The target was an ABM domain-containing protein from Gammaproteobacteria.

Target sequence: MAILELVTFKLAAGISNTEFLAENEKLNNWVKSQPGFEYRALAQAEDGSWTDTVFWQNMENASAAQQSFGEEPSLQGMMKVIDMESVKVDHQQIHTMQAPA

Starting antibody Fv, numbered sequentially along each chain: VH: QVQLVQSGAEVKKPGSSVKVSCKASGGTLSKHHIGWVRQAPGQGLEWVGSVFPSSGATNYARKFQGRVTITADKSSNIAYMELTSLRFEDTAVYYCARLERNELKGTLKLGSLYIDVWGQGTTVTVSS VL: QSALTQPPSASGSPGQSVTISCTGTYNDIGNNNYVSWYQQHAGKVPKLMIFEDSKRPSGVPDRFSGSKSGNTASLTVSGLQAEDEADYYCSSSLAYFNIQVFGGGTKLTVL

Modelled complex:
Amino acid sequence: MAILELVTFKLAAGISNTEFLAENEKLNNWVKSQPGFEYRALAQAEDGSWTDTVFWQNMENASAAQQSFGEEPSLQGMMKVIDMESVKVDHQQIHTMQAPA
Amino acid sequence: QVQLVQSGAEVKKPGSSVKVSCKASGGTLSKHHIGWVRQAPGQGLEWVGSVFPSSGATNYARKFQGRVTITADKSSNIAYMELTSLRFEDTAVYYCARLERNELKGTLKLGSLYIDVWGQGTTVTVSS
Amino acid sequence: QSALTQPPSASGSPGQSVTISCTGTYNDIGNNNYVSWYQQHAGKVPKLMIFEDSKRPSGVPDRFSGSKSGNTASLTVSGLQAEDEADYYCSSSLAYFNIQVFGGGTKLTVL
Repeated sequence: MAILELVTFKLAAGISNTEFLAENEKLNNWVKSQPGFEYRALAQAEDGSWTDTVFWQNMENASAAQQSFGEEPSLQGMMKVIDMESVKVDHQQIHTMQAPA
Repeated sequence: QVQLVQSGAEVKKPGSSVKVSCKASGGTLSKHHIGWVRQAPGQGLEWVGSVFPSSGATNYARKFQGRVTITADKSSNIAYMELTSLRFEDTAVYYCARLERNELKGTLKLGSLYIDVWGQGTTVTVSS
Repeated sequence: QSALTQPPSASGSPGQSVTISCTGTYNDIGNNNYVSWYQQHAGKVPKLMIFEDSKRPSGVPDRFSGSKSGNTASLTVSGLQAEDEADYYCSSSLAYFNIQVFGGGTKLTVL
């Protein structure tokens, strides 16, 4: 079953978008190598909060990626730039997905 | 069967540093996150941070970022916690902890960890 | 900053049941994260009593049970015995980061 991972969060106090996006480059490089990764979109709302949407082939892949995230040294900087207490994560079963022809 | 044995009590002056060791016996550290939890006198448990010995990846509670360094030497089966710029309020018992993964099966649950083995604790006293 | 809320004390007579609550937020317990419970006798190291919301490690009596609903986990000690007098801490993780959060602890007194 394909999975939509929906993550919302705020940046840590005093962290700029530029500082965060520098750490996000490392996250992009890491996620592309994760088994079952399909698509990622990172967006910011008007209130400054961020939404990270990731598509996985199945929940086993999403769970393994979460484990790998906590064991990856290059992602330690990401932990410093995110308000970790603001993070909400939801995993949803995808029933349909459409892309332009 | 796994035991975590910590280094002995320390008395330190404000502004100094302390490094506490935690050696595993009866098993290896390399397959588990190793965490540190402290408890000030008469107070509750407080997370300090952890390391994954195989990769060196760490996490630190926000309160300790910038003052704590947690490392592991997987070949010797020893983890370390170093806390710098010590203050009187850093007086506490510091426990090392082996973290284990909660099992996931057929659910949308997040992977998470729990503490299955505690070290005996190391008392750190900060006094002038 | 994020802490789980427990009552500071609870009590019961021998043979009775006591339930200790642990309330978190959407970002820990309510974020579908498992809860664990630790027992600490005075002057001793903590000991794991419950993991994965309701599972007991080997050697923990079945009179200790755990449950979770929404943002609240509960530890129930049935058939209360004198040796159950201790501090009890709940714990969960902040979502995605493996940072552990603890409740403030509950001192259980056996009357």

All structures and effects described here are a model's predictions, plausible but untested by experiment.

## Variant 1: heavy-chain T58H

Heavy-chain T58, in CDR-H2, formed a hydrogen bond with target Q76. For predicted binding to the target, T58H was beneficial, and it entered the parent sequence. The histidine made a backbone hydrogen bond with Q76 and also packed against it, while neighboring heavy-chain N59 reached target M79. The ring probably helped by adding contact area at a polar site.

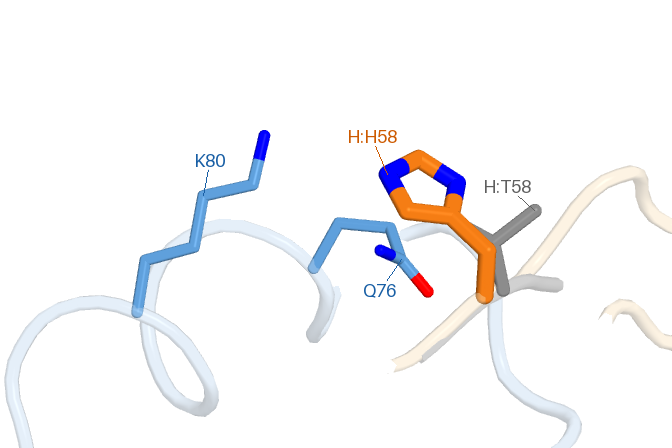
Heavy-chain T58H beside target Q76 and K80, with the old side chain gray, the new one orange and target residues blue. In every panel, a dashed line is a polar contact in that particular model; the text follows the consensus of the predictions, so the two can differ.

## Variant 2: heavy-chain L110V/G111S

In CDR-H3, L110 lay against target H91, and the backbone of G111 hydrogen-bonded to target Q66. L110V/G111S seemed to enhance predicted affinity, and both substitutions were kept. V110 packed on target V89, S111 added packing to the Q66 bond, and heavy-chain L108 gained contacts with target H91 and Q93, including a backbone hydrogen bond to H91. The pair may have seated the loop better, although their contributions could not be separated.

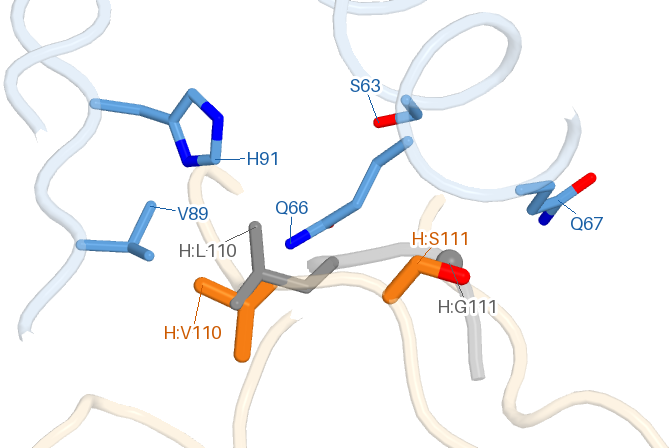
Heavy-chain L110V/G111S near target Q66, V89 and H91.

## Variant 3: heavy-chain A57M/L104F, light-chain L94I

Heavy-chain A57 touched target E71, and L104 only grazed target S63 and Q67. Light-chain L94 rested on target M84 and E85. Once A57M/L104F and L94I were adopted, the binder was predicted to bind more tightly, and all three joined the parent sequence.

M57 stretched across target E71, E72, L75, Q76 and M79, and F104 covered target M59, E60 and S63. I94 made little contact, and light-chain Y26 and N27 lost their hydrogen bonds to target E85. The two larger heavy-chain side chains plausibly buried enough surface to outweigh those losses.

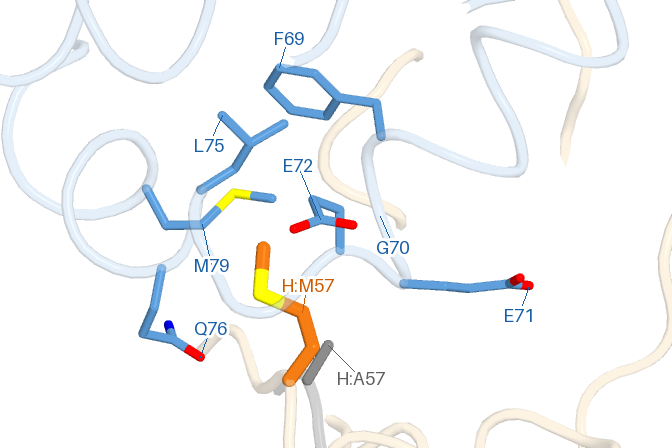
Heavy-chain A57M with target E71, E72, L75, Q76 and M79.

## Variant 4: heavy-chain H58T/V110L/S111P

H58 packed on and hydrogen-bonded to target Q76, V110 touched target V89, and S111 packed on target S63 and Q66, with a backbone bond to Q66. For modelled binding, H58T/V110L/S111P was very harmful and was discarded. T58 kept the hydrogen bonds without the packing, L110 made only glancing contact, and P111 lost the Q66 bond. Proline lacks a backbone NH and restricts loop shape, which may explain why heavy-chain F104 and L108 also lost contacts.

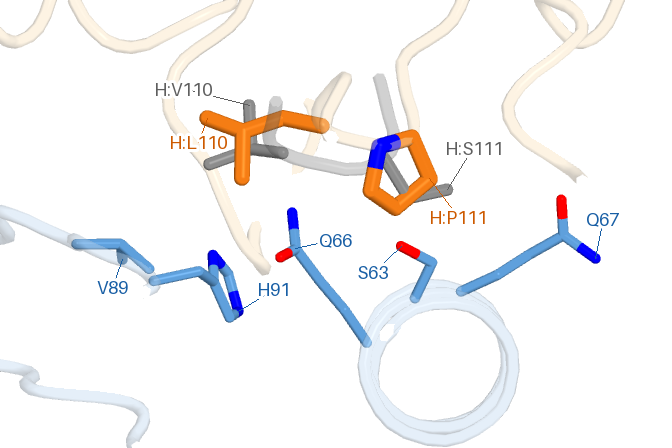
Heavy-chain V110L/S111P near target S63, Q66 and V89.

## Variant 5: heavy-chain H33G/M57K

H33, in CDR-H1, hydrogen-bonded to target E71, and M57 covered the target patch from E71 to M79. H33G/M57K seemed to diminish predicted affinity sharply and was dropped. The variant could not be placed reliably on the target, so its contacts were unknown. Removing a partner of E71 and bringing a charge toward target L75 and M79 could each have been costly.

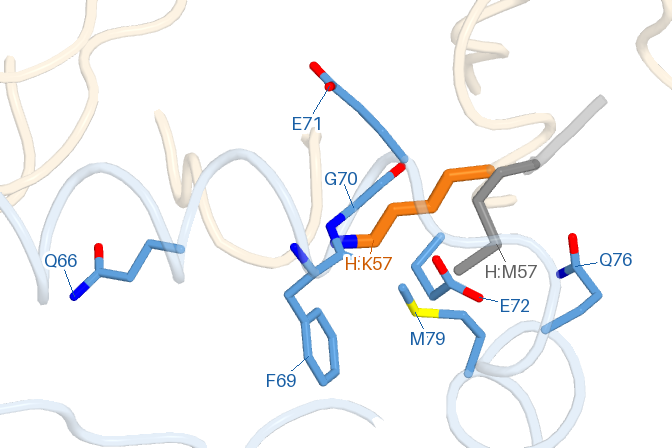
Heavy-chain M57K, laid onto the parent's pose, near target E71, E72, Q76 and M79.

## Variant 6: heavy-chain M57G/S111Q

M57 spanned its broad patch, including target L75 and M79, while S111 sat against target S63 and Q66. With M57G/S111Q, the binder was expected to bind far more loosely, so the parent sequence stood. G57 scarcely reached target Q76, whereas Q111 retained both kinds of contact with Q66. Heavy-chain H33 and F104 also lost contacts. The vanished methionine packing was a likely contributor.

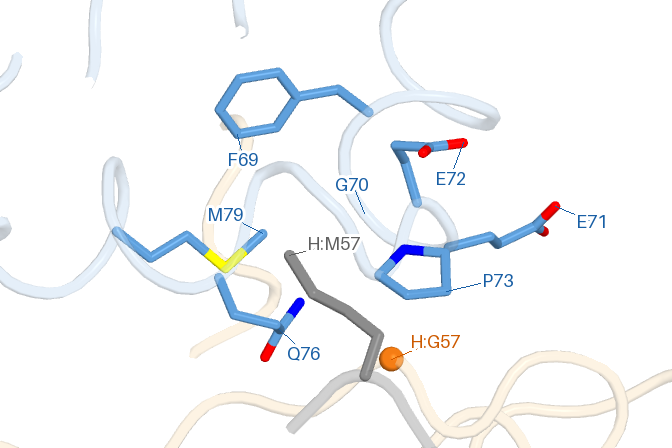
Heavy-chain M57G near target E71, E72, Q76 and M79.

## Variant 7: heavy-chain M57A/H58T/F104V

M57 and H58 both packed on target Q76, and F104 lay over target M59, E60 and S63. For computed binding, M57A/H58T/F104V was harmful and was not retained. A57 touched only target E71, T58 kept just its hydrogen bonds, and V104 found no stable contact. Heavy-chain R101 also lost its salt bridge to E71. The smaller side chains apparently left too much surface uncovered.

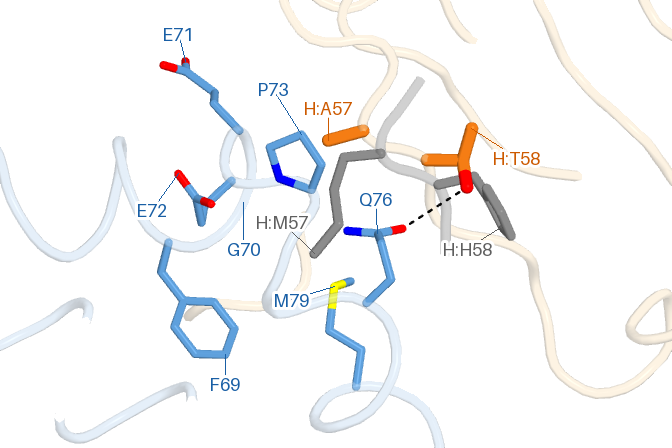
Heavy-chain M57A/H58T near target E71, Q76 and M79.

## Variant 8: light-chain Y26F

Y26, in CDR-L1, hydrogen-bonded to target D90. Y26F seemed to leave predicted affinity intact, and the parent sequence kept its tyrosine. Without the hydroxyl, the ring merely brushed D90. The bond was probably worth little, as is common when water can satisfy both partners instead.

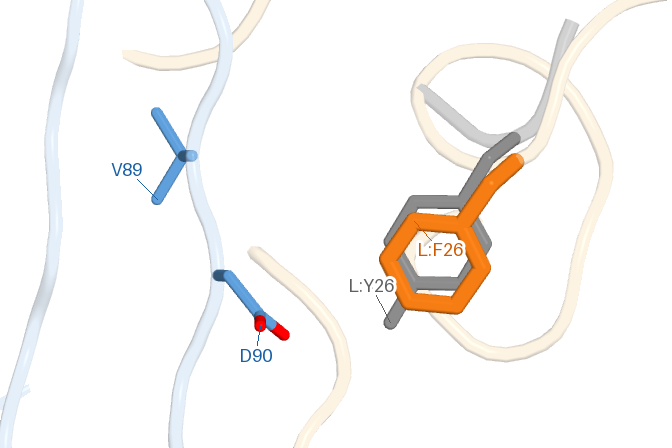
Light-chain Y26F beside target V89 and D90.

## Variant 9: heavy-chain F52N/M57L/L108E

F52 packed on target E71, alongside M57. L108 packed on target M59, H91 and Q93 and made a backbone bond with H91. Once F52N/M57L/L108E was introduced, the modelled binder bound much more loosely, and the variant was set aside.

N52 hydrogen-bonded to E71, and L57 preserved the methionine's contacts except target L75. E108, however, had no lasting contact, and heavy-chain S55 lost its hold on target E71 and P73. A carboxylate likely suited the leucine's site poorly, though any of the three substitutions could have contributed.

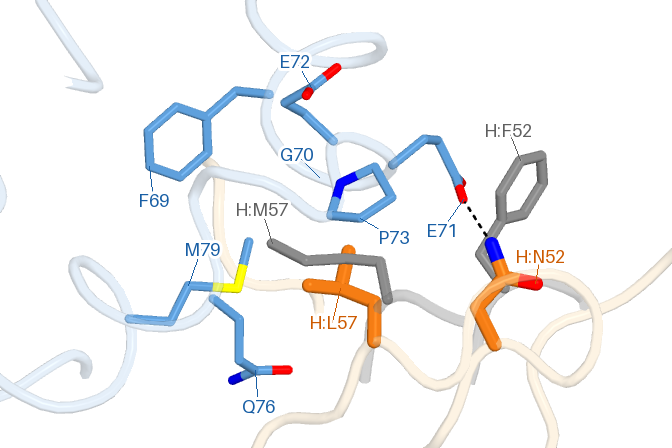
Heavy-chain F52N/M57L near target E71, E72, Q76 and M79.

## Variant 10: heavy-chain H58P

H58 engaged target Q76 through packing and through both backbone and side-chain hydrogen bonds. For predicted binding, H58P was harmful, and histidine stayed. Proline still packed on Q76 but made neither bond, and heavy-chain M57 shifted from target L75 to P73. Since threonine had offered bonds without packing, histidine's advantage probably lay in supplying both.

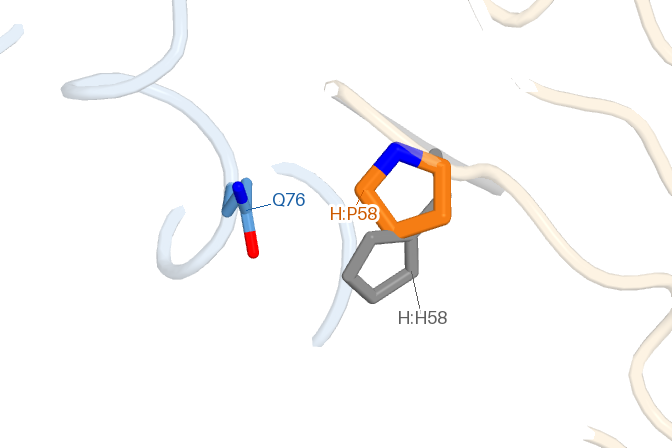
Heavy-chain H58P beside target Q76.

## Variant 11: light-chain N27F

N27 packed on target K88 and hydrogen-bonded to the backbone of target V89. N27F seemed to leave computed affinity about where it was, and it was not carried forward. F27 packed on both residues, and light-chain Y26 and I94 gained packing on target D90 and E85, respectively. The added contact may have offset the lost bond.

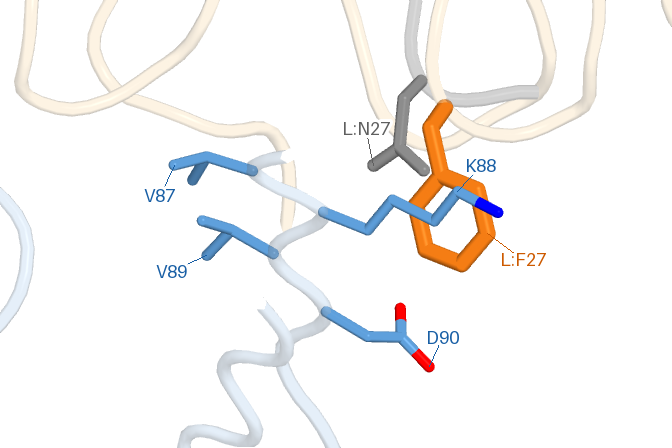
Light-chain N27F beside target K88 and V89.

## Variant 12: heavy-chain H58S/V110S, light-chain Y96V

Heavy-chain H58 held target Q76, and V110 touched target V89. Light-chain Y96, in CDR-L3, hydrogen-bonded to target E5 and packed on E5, Q66, F69 and V89. With H58S/V110S and Y96V in place, the binder was predicted to bind far more loosely, and none was kept.

S58 retained only the backbone bond, S110 had no consistent contact, and V96 reached only Q66 and F69. Two nonpolar contacts with V89 thus disappeared along with the E5 bond, a plausible source of the decline.

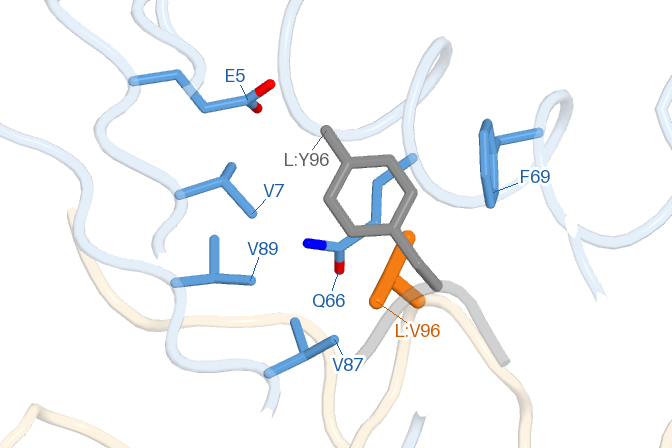
Light-chain Y96V with target E5, Q66, F69 and V89.

## Variant 13: heavy-chain H33N/F104N/S111A

H33 bonded to target E71, F104 covered target M59, E60 and S63, and S111 touched target S63 and Q66. For modelled binding, H33N/F104N/S111A was harmful, leaving the parent sequence unchanged. N33 fell out of steady contact, N104 only skimmed S63, and A111 kept just the backbone bond to Q66. Heavy-chain R101 lost its salt bridge as well, so both reduced packing and a weaker hold on E71 may have mattered.

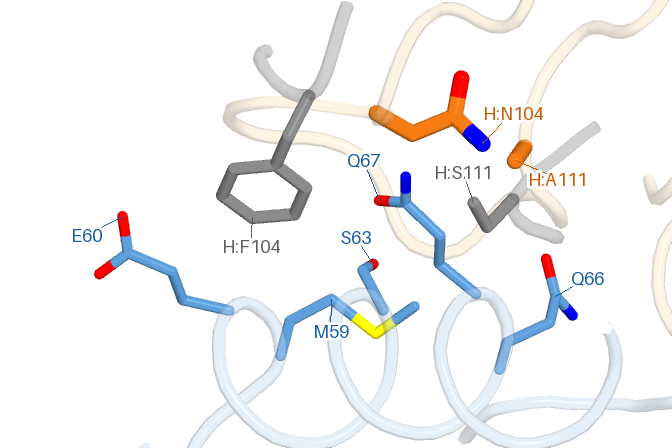
Heavy-chain F104N/S111A near target M59, E60, S63 and Q66.

## Variant 14: heavy-chain H58T/K109T, light-chain Y96I

Heavy-chain H58 engaged target Q76, while K109 lay only loosely against target M59 and H91. Light-chain Y96 linked target E5 with Q66, F69 and V89. H58T/K109T with Y96I seemed to diminish predicted affinity greatly and was rejected.

T58 again lacked packing, and T109 remained marginal. I96 preserved the tyrosine's contacts except those with E5, while heavy-chain L108 and V110 lost contacts. Nonpolar bulk alone may not replace a ring that carries a hydroxyl to E5, although Y96 was never changed by itself.

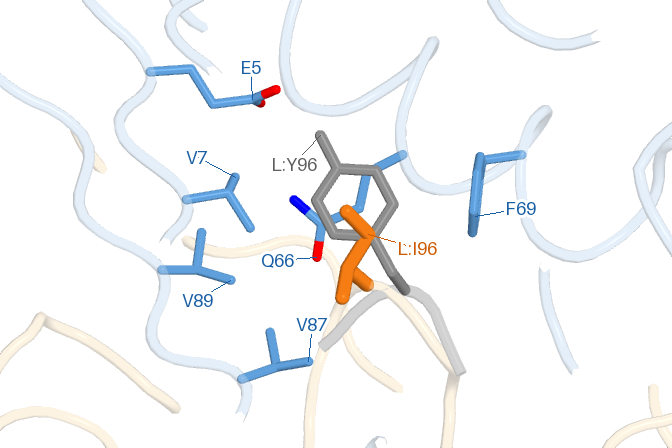
Light-chain Y96I with target E5, Q66, F69 and V89.

## Variant 15: heavy-chain R101Q, light-chain F97I

Heavy-chain R101 formed a salt bridge with target E71 and packed on target Q67. Light-chain F97 lay against target M79, I82, M84 and V87. Once R101Q and F97I were made, the binder was expected to bind much more loosely, and both were discarded. Q101 hydrogen-bonded to Q67 but could not replace the charge pair, and I97 reached only the two methionines. Either loss could have accounted for the result.

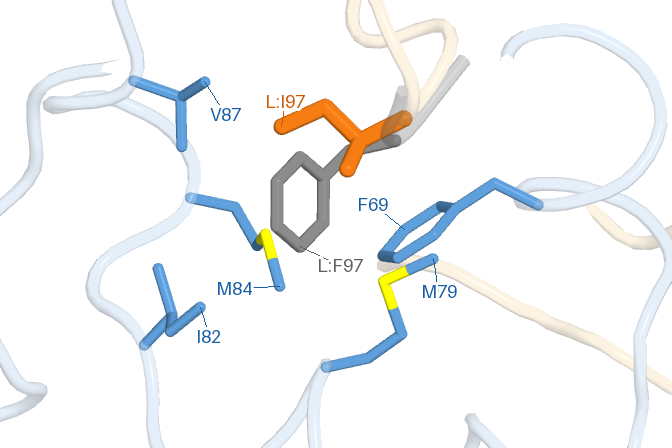
Light-chain F97I among target M79, I82, M84 and V87.

## Variant 16: heavy-chain S111Q, light-chain F97R

Heavy-chain S111 packed on target S63 and Q66 and made a backbone bond to Q66, while light-chain F97 occupied its hydrophobic patch. For computed binding, S111Q with F97R was severely harmful and was not adopted. Q111 traded the serine's contacts for a hydrogen bond to target Q67. R97 touched target M84 and V87 but lost M79 and I82. A charged side chain was probably a poor match for this nonpolar surface.

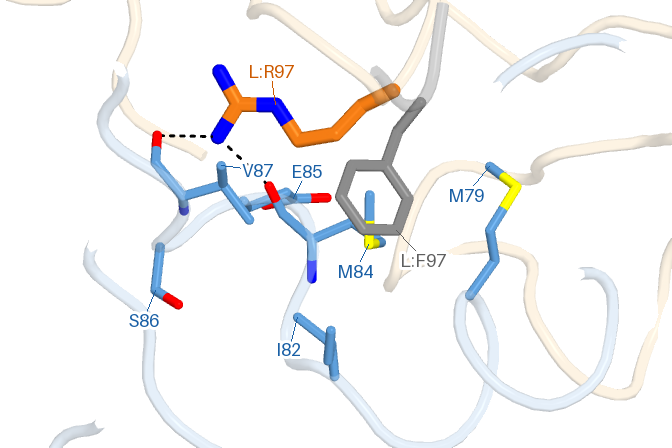
Light-chain F97R among target M79, I82, M84 and V87.

## What the predictions favored

The best design was variant 3, carrying heavy-chain A57M/T58H/L104F/L110V/G111S and light-chain L94I. It was predicted to bind far better than the starting antibody, with a confidently modelled interface.

Final sequence: VH: QVQLVQSGAEVKKPGSSVKVSCKASGGTLSKHHIGWVRQAPGQGLEWVGSVFPSSGMHNYARKFQGRVTITADKSSNIAYMELTSLRFEDTAVYYCARLERNEFKGTLKVSSLYIDVWGQGTTVTVSS VL: QSALTQPPSASGSPGQSVTISCTGTYNDIGNNNYVSWYQQHAGKVPKLMIFEDSKRPSGVPDRFSGSKSGNTASLTVSGLQAEDEADYYCSSSIAYFNIQVFGGGTKLTVL

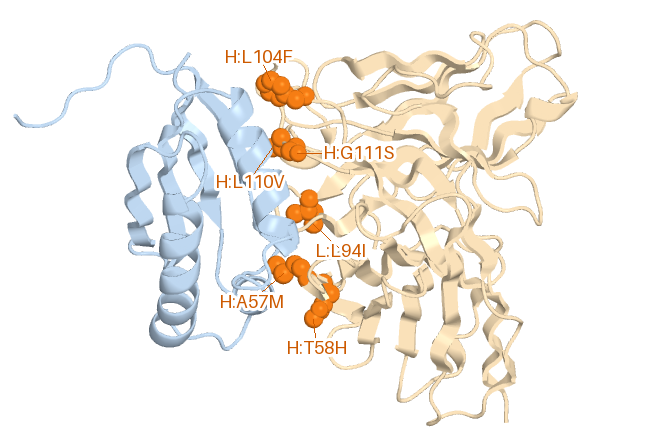
The final complex, with the target pale blue, the binder pale orange and side chains differing from the start as orange spheres.

The predictions favored broad packing by large side chains: heavy-chain M57 across target L75, Q76 and M79, heavy-chain F104 and L108 around target M59, and light-chain F97 on target M79, I82, M84 and V87. Compact heavy-chain V110 and S111 suited target V89 and Q66. The favored polar partners were heavy-chain H33 and positively charged R101 for target E71, heavy-chain H58 for target Q76, and light-chain Y96 for target E5. Light-chain positions 26 and 27 each tolerated phenylalanine.

Of these preferences, only those at heavy-chain 58 and light-chain 26 and 27 were tested singly. With that caveat, the predictions argued against shrinking the large side chains, placing charges at heavy-chain 57 or 108 or light-chain 97, removing the partners of target E71 and E5, and putting proline at heavy-chain 58 or 111.